The target is a Streptomyces recombinase zinc beta ribbon domain-containing protein, or possibly one domain of it: MPEEQAGKRPEAREPLLDQCAVCGLCGEPCRYAHTAPGEPARYYCRSDCQPAVPAAELEARVGRAVMERLCTPAGLARMAAAEQLLRRLGHELPEPVPRSAAHAVRQWDLVLDEASRRSAVRESLLSVALSPSRDRPEAVRLFYAWRRPPVRLFDLE

The starting design is an 89-residue minibinder: MEEVLRIIRKYKRKIEKASSEDEIEKIAKEALKELSGVDFTVTEKSILELFRKLGINKFWHKIYVKKLFKKKGNSAEVLMVLFVMYAFS

The two are predicted to dock like this:
């Protein structure tokens, strides 16, 4: 439709958890939408099984989980060894390697651009199921379905 | 492209057989020297092709190589960082 191409608007933001967030009650993929113009986006159950979840908060929680998943102790040690070798050879990386999962979690917000965050999600997750908390209104529980780690064929961890 | 791949694979195998950090450093210095002599254009497209052909799929490895390319462009340093990240993957 022509209206979607009118004027060179800033590039439309693809939702981080599109194709990934599902309703834990009905199993359907969640819809990403703004409630109204200018209001923060939310992830909605398409069948209204549960209240919509604020997108920024959900995405931050998933980002922390993804960063923790991508940072194993063995992987961090290998990254540190690579950094050390490069320094001995006279080369510096453009950013320090993460020293811990906590360090990597901070890098999610401070260092990674949107494309990199999407890549991290796509490499790590099959889905995240959203379920309401029975004890606290508006709280959401997250159940992660992680991709199997054939990511490195010779990884011994 | 094929010459770069040959060099990277050759020296990864040598690093896998190395028994000390000093030996690894010596091998990496040889790899850097050989890579710096290759007439190869480092572009965003050629980096992606190297990732694909070498099976580089680690999130952090890709991020560091791409950020270095933004700073250095067509540079043997980009290939060396890609090689080291691949060898320790």
């Amino acid at each position: 439709m022509p209206e979607e191409q009118a004027g060179k608007r800033p590039e439309a933001r693809e939702p981080l958890l599109d194709q990934c967030a599902v309703c834990g009650l009905c199993g359907e993929p969640c819809r990403y939408a703004h409630t109204a113009p200018g209001e923060p986006a939310r992830y909605y159950c398409r069948s209204d099984c549960q209240p919509a979840v604020p997108a920024a908060e959900l995405e931050a929680r998933v980002g922390r989980a993804v960063m923790e998943r991508l940072c194993t102790p063995a992987g961090l040690a290998r990254m540190a060894a690579a950094e050390q070798l490069l320094r001995r050879l006279g080369h510096e990386l453009p950013e320090p390697v993460p020293r811990s999962a906590a360090h990597a979690v901070r890098q999610w917000d401070l260092v990674l651009d949107e494309a990199s965050r999407r890549s991290a999600v796509r490499e790590s997750l099959l889905s995240v199921a959203l379920s309401p908390s029975r004890d606290r209104p508006e709280a959401v529980r997250l159940f992660y379905a992680w991709r199997r780690p054939p990511v490195r064929l010779f990884d011994l961890e | 492209m094929e010459e770069v791949l040959r060099i990277i694979r050759k020296y990864k195998r040598k690093i896998e057989k190395a028994s000390s950090e000093d030996e690894i450093e010596k091998i990496a210095k040889e790899a850097l020297k050989e890579l710096s002599g290759v007439d190869f254009t480092v572009t965003e497209k050629s980096i992606l092709e190297l990732f694909r052909k070498l099976g580089i799929n680690k999130f952090w490895h890709k991020i560091y190589v791409k950020k270095l390319f933004k700073k250095k462009g067509n540079s043997a340093e980009v290939l060396m960082v890609l090689f080291v990240m691949y060898a320790f993957s």

The site is largely nonpolar, with charged edges. Binder helix 4 lies across target M67, L70 and M79, the loop from L93 to P98, and the stretch from V111 to E123. Binder helices 2 and 5 meet the target helix running through R78 to L89, along with nearby H91.

All structures and outcomes here are computed predictions, not measurements. Each trial makes one substitution in the binder and compares it with the running best, initially the starting design.

## Trial 1: L68Y

Problem: Binder L68, in helix 4, rests against target P94. Does L68Y make the binder stickier to the target?

Solution: Yes, it is predicted to be stickier, and L68Y joins the running best. The tyrosine hydrogen-bonds to target H91, while binder K67 trades contact with target P94 for a salt bridge to E95. Tyrosine's reach and hydroxyl may give it access to a polar partner that leucine cannot use.

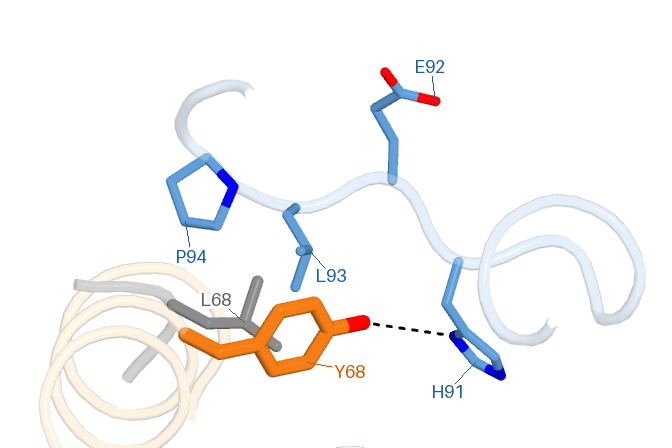
L68Y, with the old side chain in gray, the new one in orange, and target H91, E92, L93 and P94 in blue. Only one of the repeated predictions is pictured each time, with dashes for its possible hydrogen bonds; the text goes by what most predictions agree on, which may be fewer bonds.

## Trial 2: H61G

Problem: Binder H61, in helix 4, lies against target M79. Would H61G be worth keeping for binding purposes?

Solution: No, predicted binding declines, so H61 stays. Glycine only grazes M79. Removing the side chain probably costs useful packing, and glycine's flexibility may also loosen the helix.

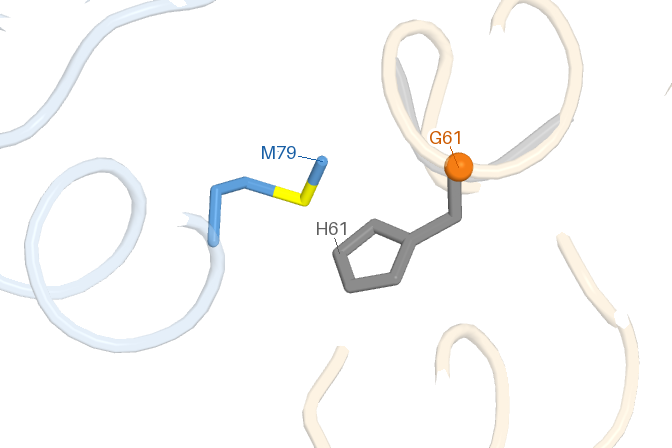
H61G beside target M79.

## Trial 3: K71L

Problem: Binder K71, in helix 4, just brushes target P94. Does K71L reduce affinity for the target?

Solution: No, predicted affinity seems steady, and the running best keeps K71. Leucine makes equally faint contact with P94, so its nonpolar surface probably finds little to bury itself against.

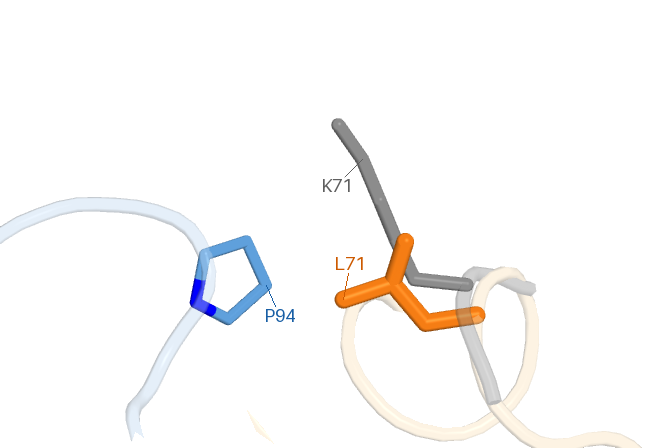
K71L beside target P94.

## Trial 4: K10S

Problem: Binder K10, in helix 1, has no consistent contact with the target. Is K10S expected to enhance or reduce affinity?

Solution: It is expected to do neither and is not carried forward. Serine also lacks a target partner, which likely explains the tie. Elsewhere, binder S89 gains a backbone hydrogen bond to target R78, without evident benefit.

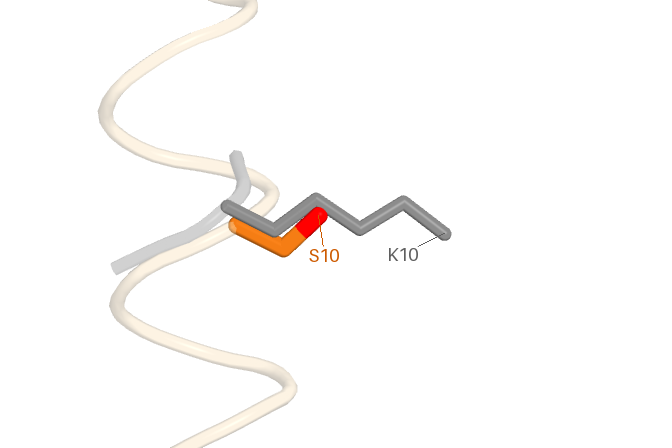
K10S, with no target residue close enough to draw.

## Trial 5: A87G

Problem: Binder A87, in helix 5, makes no lasting target contact. Does A87G make the binder stickier?

Solution: No, it is modelled as about equally sticky, and A87 stays. Glycine does not engage the target either, and binder M80 loses contact with target L89. The alanine methyl group appears to contribute little.

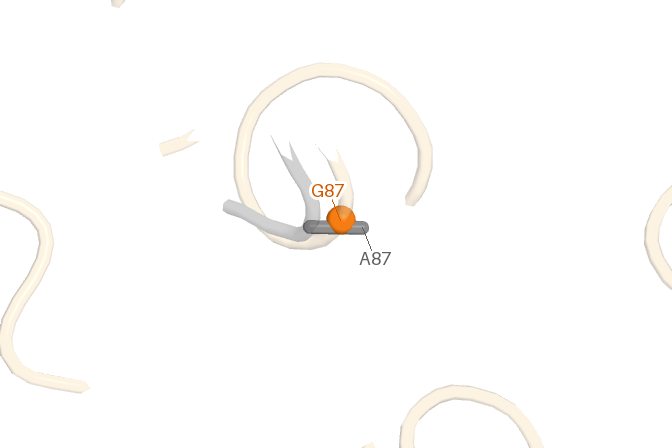
A87G, with no target residue near enough to show.

## Trial 6: H61K

Problem: Binder H61 sits against target M79 from helix 4. If H61K were adopted, would it be worth keeping for binding?

Solution: No, computed binding declines, and the substitution is dropped. Lysine gives up the M79 contact and brings a positive charge near target R78. Repulsion may add to the cost of losing histidine's fit.

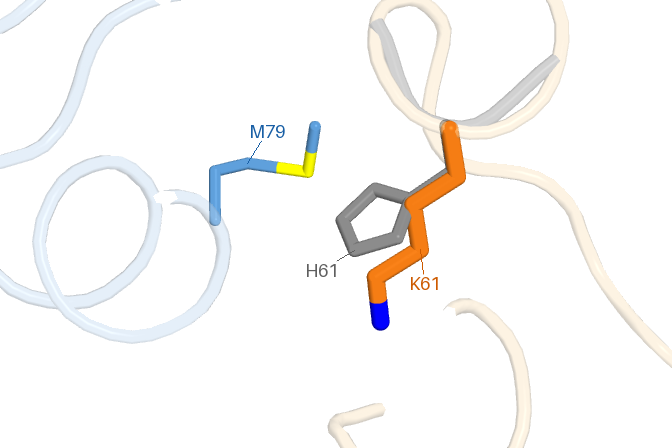
H61K beside target M79.

## Trial 7: Y64L

Problem: Binder Y64, in helix 4, nestles among target M79, L93, E95, P96, V97 and P98, and hydrogen-bonds to the P96 backbone. Does Y64L reduce affinity?

Solution: Yes, predicted affinity decreases, so Y64 stays. Leucine reaches only L93 and V97 and cannot make the hydrogen bond. Binder Y68 gains contact with target L93 as binder M85 loses it. This loop seems to suit a broad ring with a polar tip.

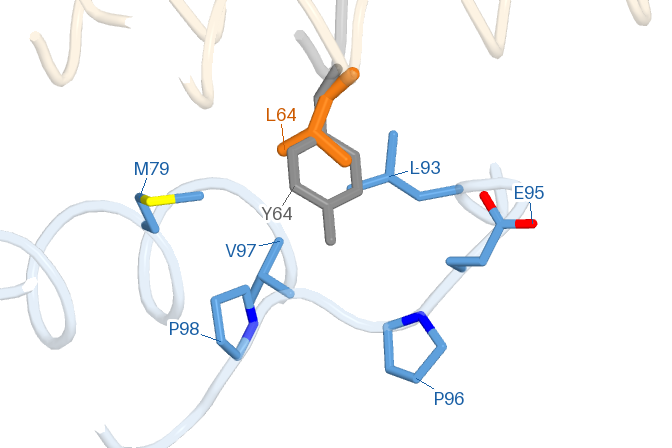
Y64L among target M79, L93, E95, P96, V97 and P98.

## Trial 8: E77K

Problem: Binder E77, in helix 5, leans on target H91. Is E77K expected to be affinity-enhancing or affinity-reducing?

Solution: It is expected to be reducing, and E77 is retained. Lysine still touches H91, so the contacts do not explain the decline. A negative charge may simply suit these surroundings better.

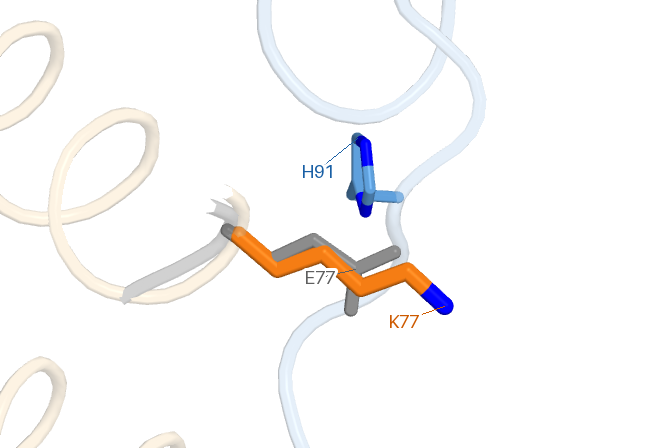
E77K beside target H91.

## Trial 9: W60F

Problem: Binder W60, in helix 4, is surrounded by target M67, C71, M79, P98, A104 and L112. Does W60F make the binder stickier?

Solution: No, it is predicted to be less sticky, so W60 stays. Phenylalanine keeps the other partners but falls short of A104 and L112, and binder M80 parts from target L89. The smaller ring probably underfills this nonpolar pocket.

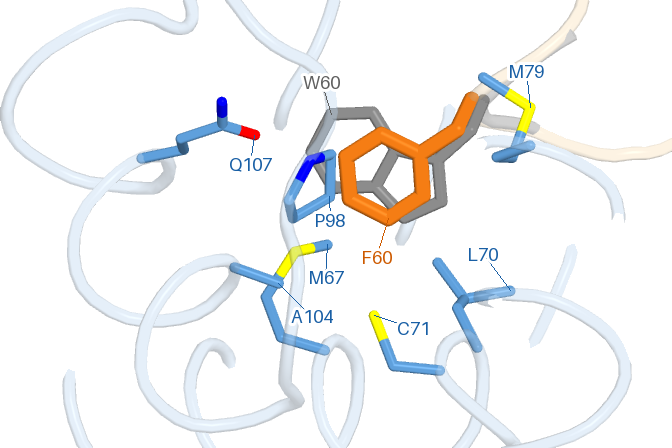
W60F among target M67, L70, C71, M79, P98, A104 and Q107.

## Trial 10: H61Y

Problem: The ring of binder H61, in helix 4, contacts target M79. Would H61Y be worth keeping for binding?

Solution: No, modelled binding declines, and H61 remains. Tyrosine keeps M79 and adds target L153. Binder I63 and K67 pick up target L112 and P94 respectively, but binder A28 and M80 both lose target L89. The larger ring may shift how the binder sits. Given the glycine and lysine results, histidine appears to offer the best balance of size and charge among those tried.

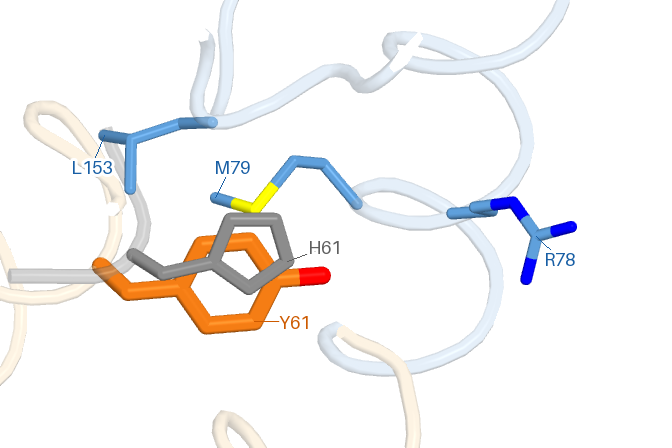
H61Y with target R78, M79 and L153.

## Trial 11: F88D

Problem: Binder F88, in helix 5, covers target A81, A82 and L85. Does F88D reduce affinity?

Solution: Yes, predicted affinity falls sharply, and F88 stays. Aspartate touches A82 and hydrogen-bonds to its backbone but loses A81 and L85, while binder Y68 gains target P94. The new contacts probably cannot repay the cost of replacing a large ring with a charge on a nonpolar patch.

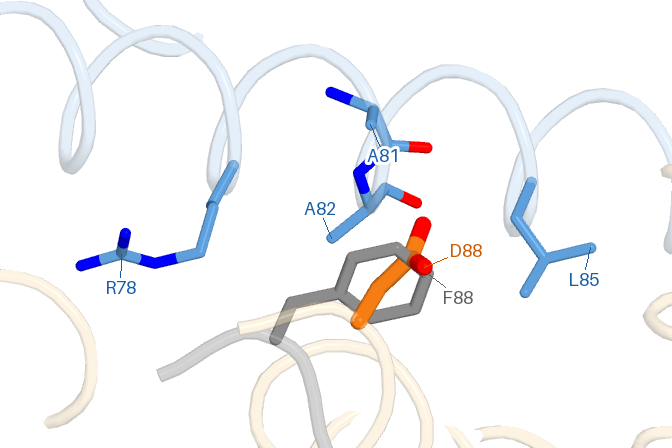
F88D with target R78, A81, A82 and L85.

## Trial 12: R9E

Problem: Binder R9, in helix 1, has only glancing contact with target E157. Is R9E expected to enhance or reduce affinity?

Solution: Neither effect is expected, and the running best keeps R9. Glutamate has no regular target partner. The original pairing is probably too marginal for a charge reversal to matter.

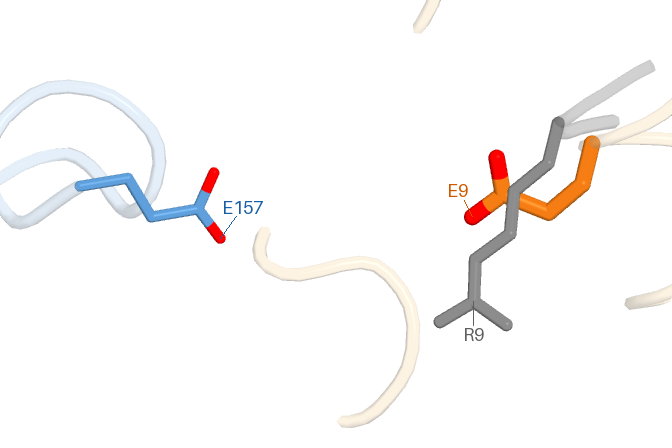
R9E near target E157.

## Trial 13: L32E

Problem: Binder L32, in helix 2, scarcely reaches target H91. Does L32E make the binder stickier?

Solution: Yes, it is computed to be stickier, and L32E joins L68Y in the running best. Glutamate hydrogen-bonds to H91, although binder M80 loses target L89. A carboxylate likely makes better use of this polar neighbor than leucine does.

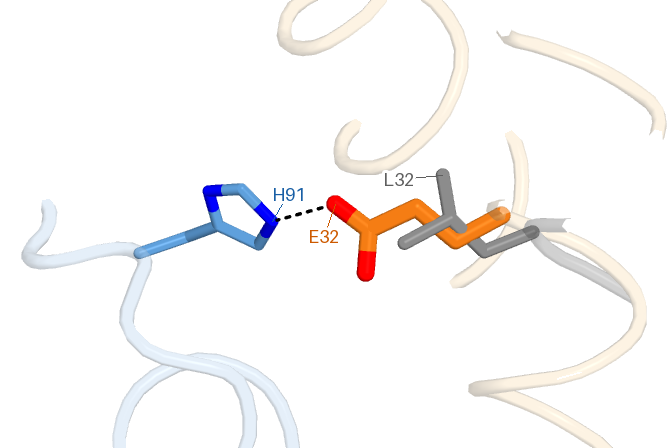
L32E beside target H91.

## Trial 14: I63F

Problem: Binder I63, in helix 4, touches target S116. If I63F were adopted, would it be worth keeping for binding?

Solution: Yes, predicted binding improves, and I63F is carried forward. Phenylalanine keeps S116 and extends to target V111 and L112. Binder K67 and K71 settle against target P94, and the K67 salt bridge with target E95 becomes a packing contact. Binder Y68 loses its hydrogen bond to target H91, and binder I24 leaves target L85. The added nonpolar burial plausibly outweighs these losses.

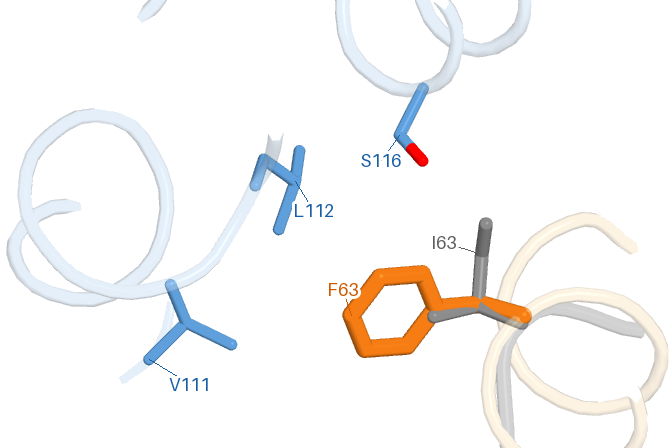
I63F with target V111, L112 and S116.

## Trial 15: E25D

Problem: Binder E25, in helix 2, lies along target L85 and R88, forming a salt bridge with the latter. Does E25D reduce affinity?

Solution: No, computed affinity seems steady, and E25 stays. The shorter aspartate holds the salt bridge but loses the packing. Binder E21 and I24 now touch target R88 and L85 respectively, which may compensate.

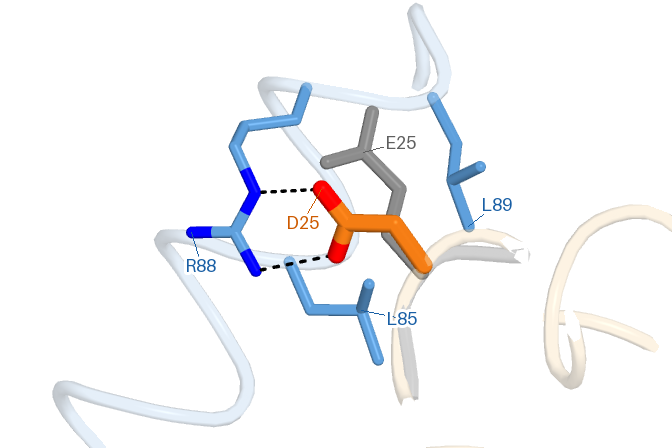
E25D with target L85, R88 and L89.

## Trial 16: F59I

Problem: Binder F59, in helix 4, fits among target L70, L112, S116, S119 and A120. Is F59I expected to be affinity-enhancing or affinity-reducing?

Solution: It is expected to be strongly reducing, so F59 stays. Isoleucine retains only S119 and A120. Binder W60, F63 and Y64 also lose target L112, S116 and P98 respectively. Hydrogen bonds form from binder W60 to target Q107 and binder Y68 to target H91, but apparently cannot offset looser packing along the helix.

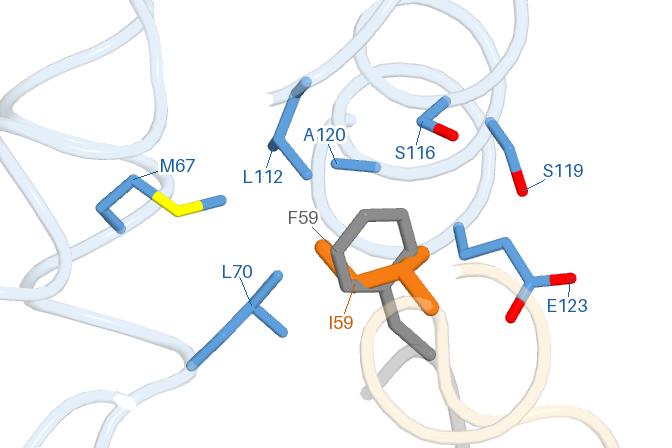
F59I among target M67, L70, L112, S116, S119, A120 and E123.

## What the target wants

The overall best design combines L32E, I63F and L68Y and is predicted to bind far better than the start: MEEVLRIIRKYKRKIEKASSEDEIEKIAKEAEKELSGVDFTVTEKSILELFRKLGINKFWHKFYVKKYFKKKGNSAEVLMVLFVMYAFS

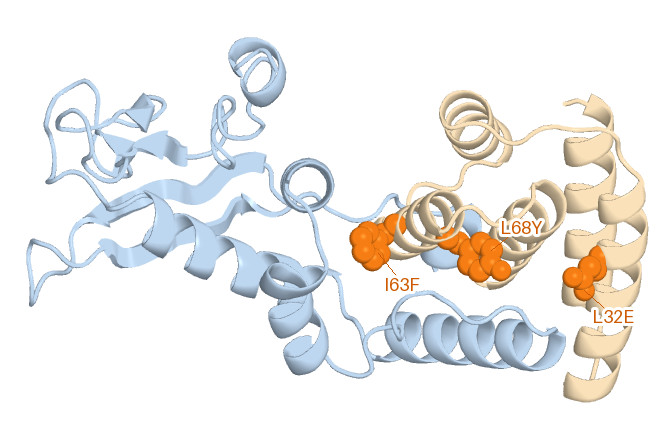
The whole final complex, with the target in pale blue, the binder in pale orange, and the side chains that differ from the start as orange spheres.

The predictions favor an interface carried by large aromatic side chains. On binder helix 4, F59 and W60 fill the region around target L70, M67 and L112, F63 covers target V111 and L112, and Y64 and Y68 line the target's L93 to P98 loop. On helix 5, F88 covers target A81, A82 and L85.

Around this core, the predictions favor histidine at binder position 61, against target M79, and glutamate at positions 32 and 77, beside target H91. Either acidic residue serves at position 25, opposite target R88. The substitutions tried at binder positions 9, 10, 71 and 87 make little difference.

For predicted binding, avoid shrinking the aromatics at binder positions 59, 60 and 64, putting aspartate at 88 or lysine at 77, and replacing H61 with glycine, lysine or tyrosine. Losing the ring at 59 or 88 costs most, even when new hydrogen bonds appear.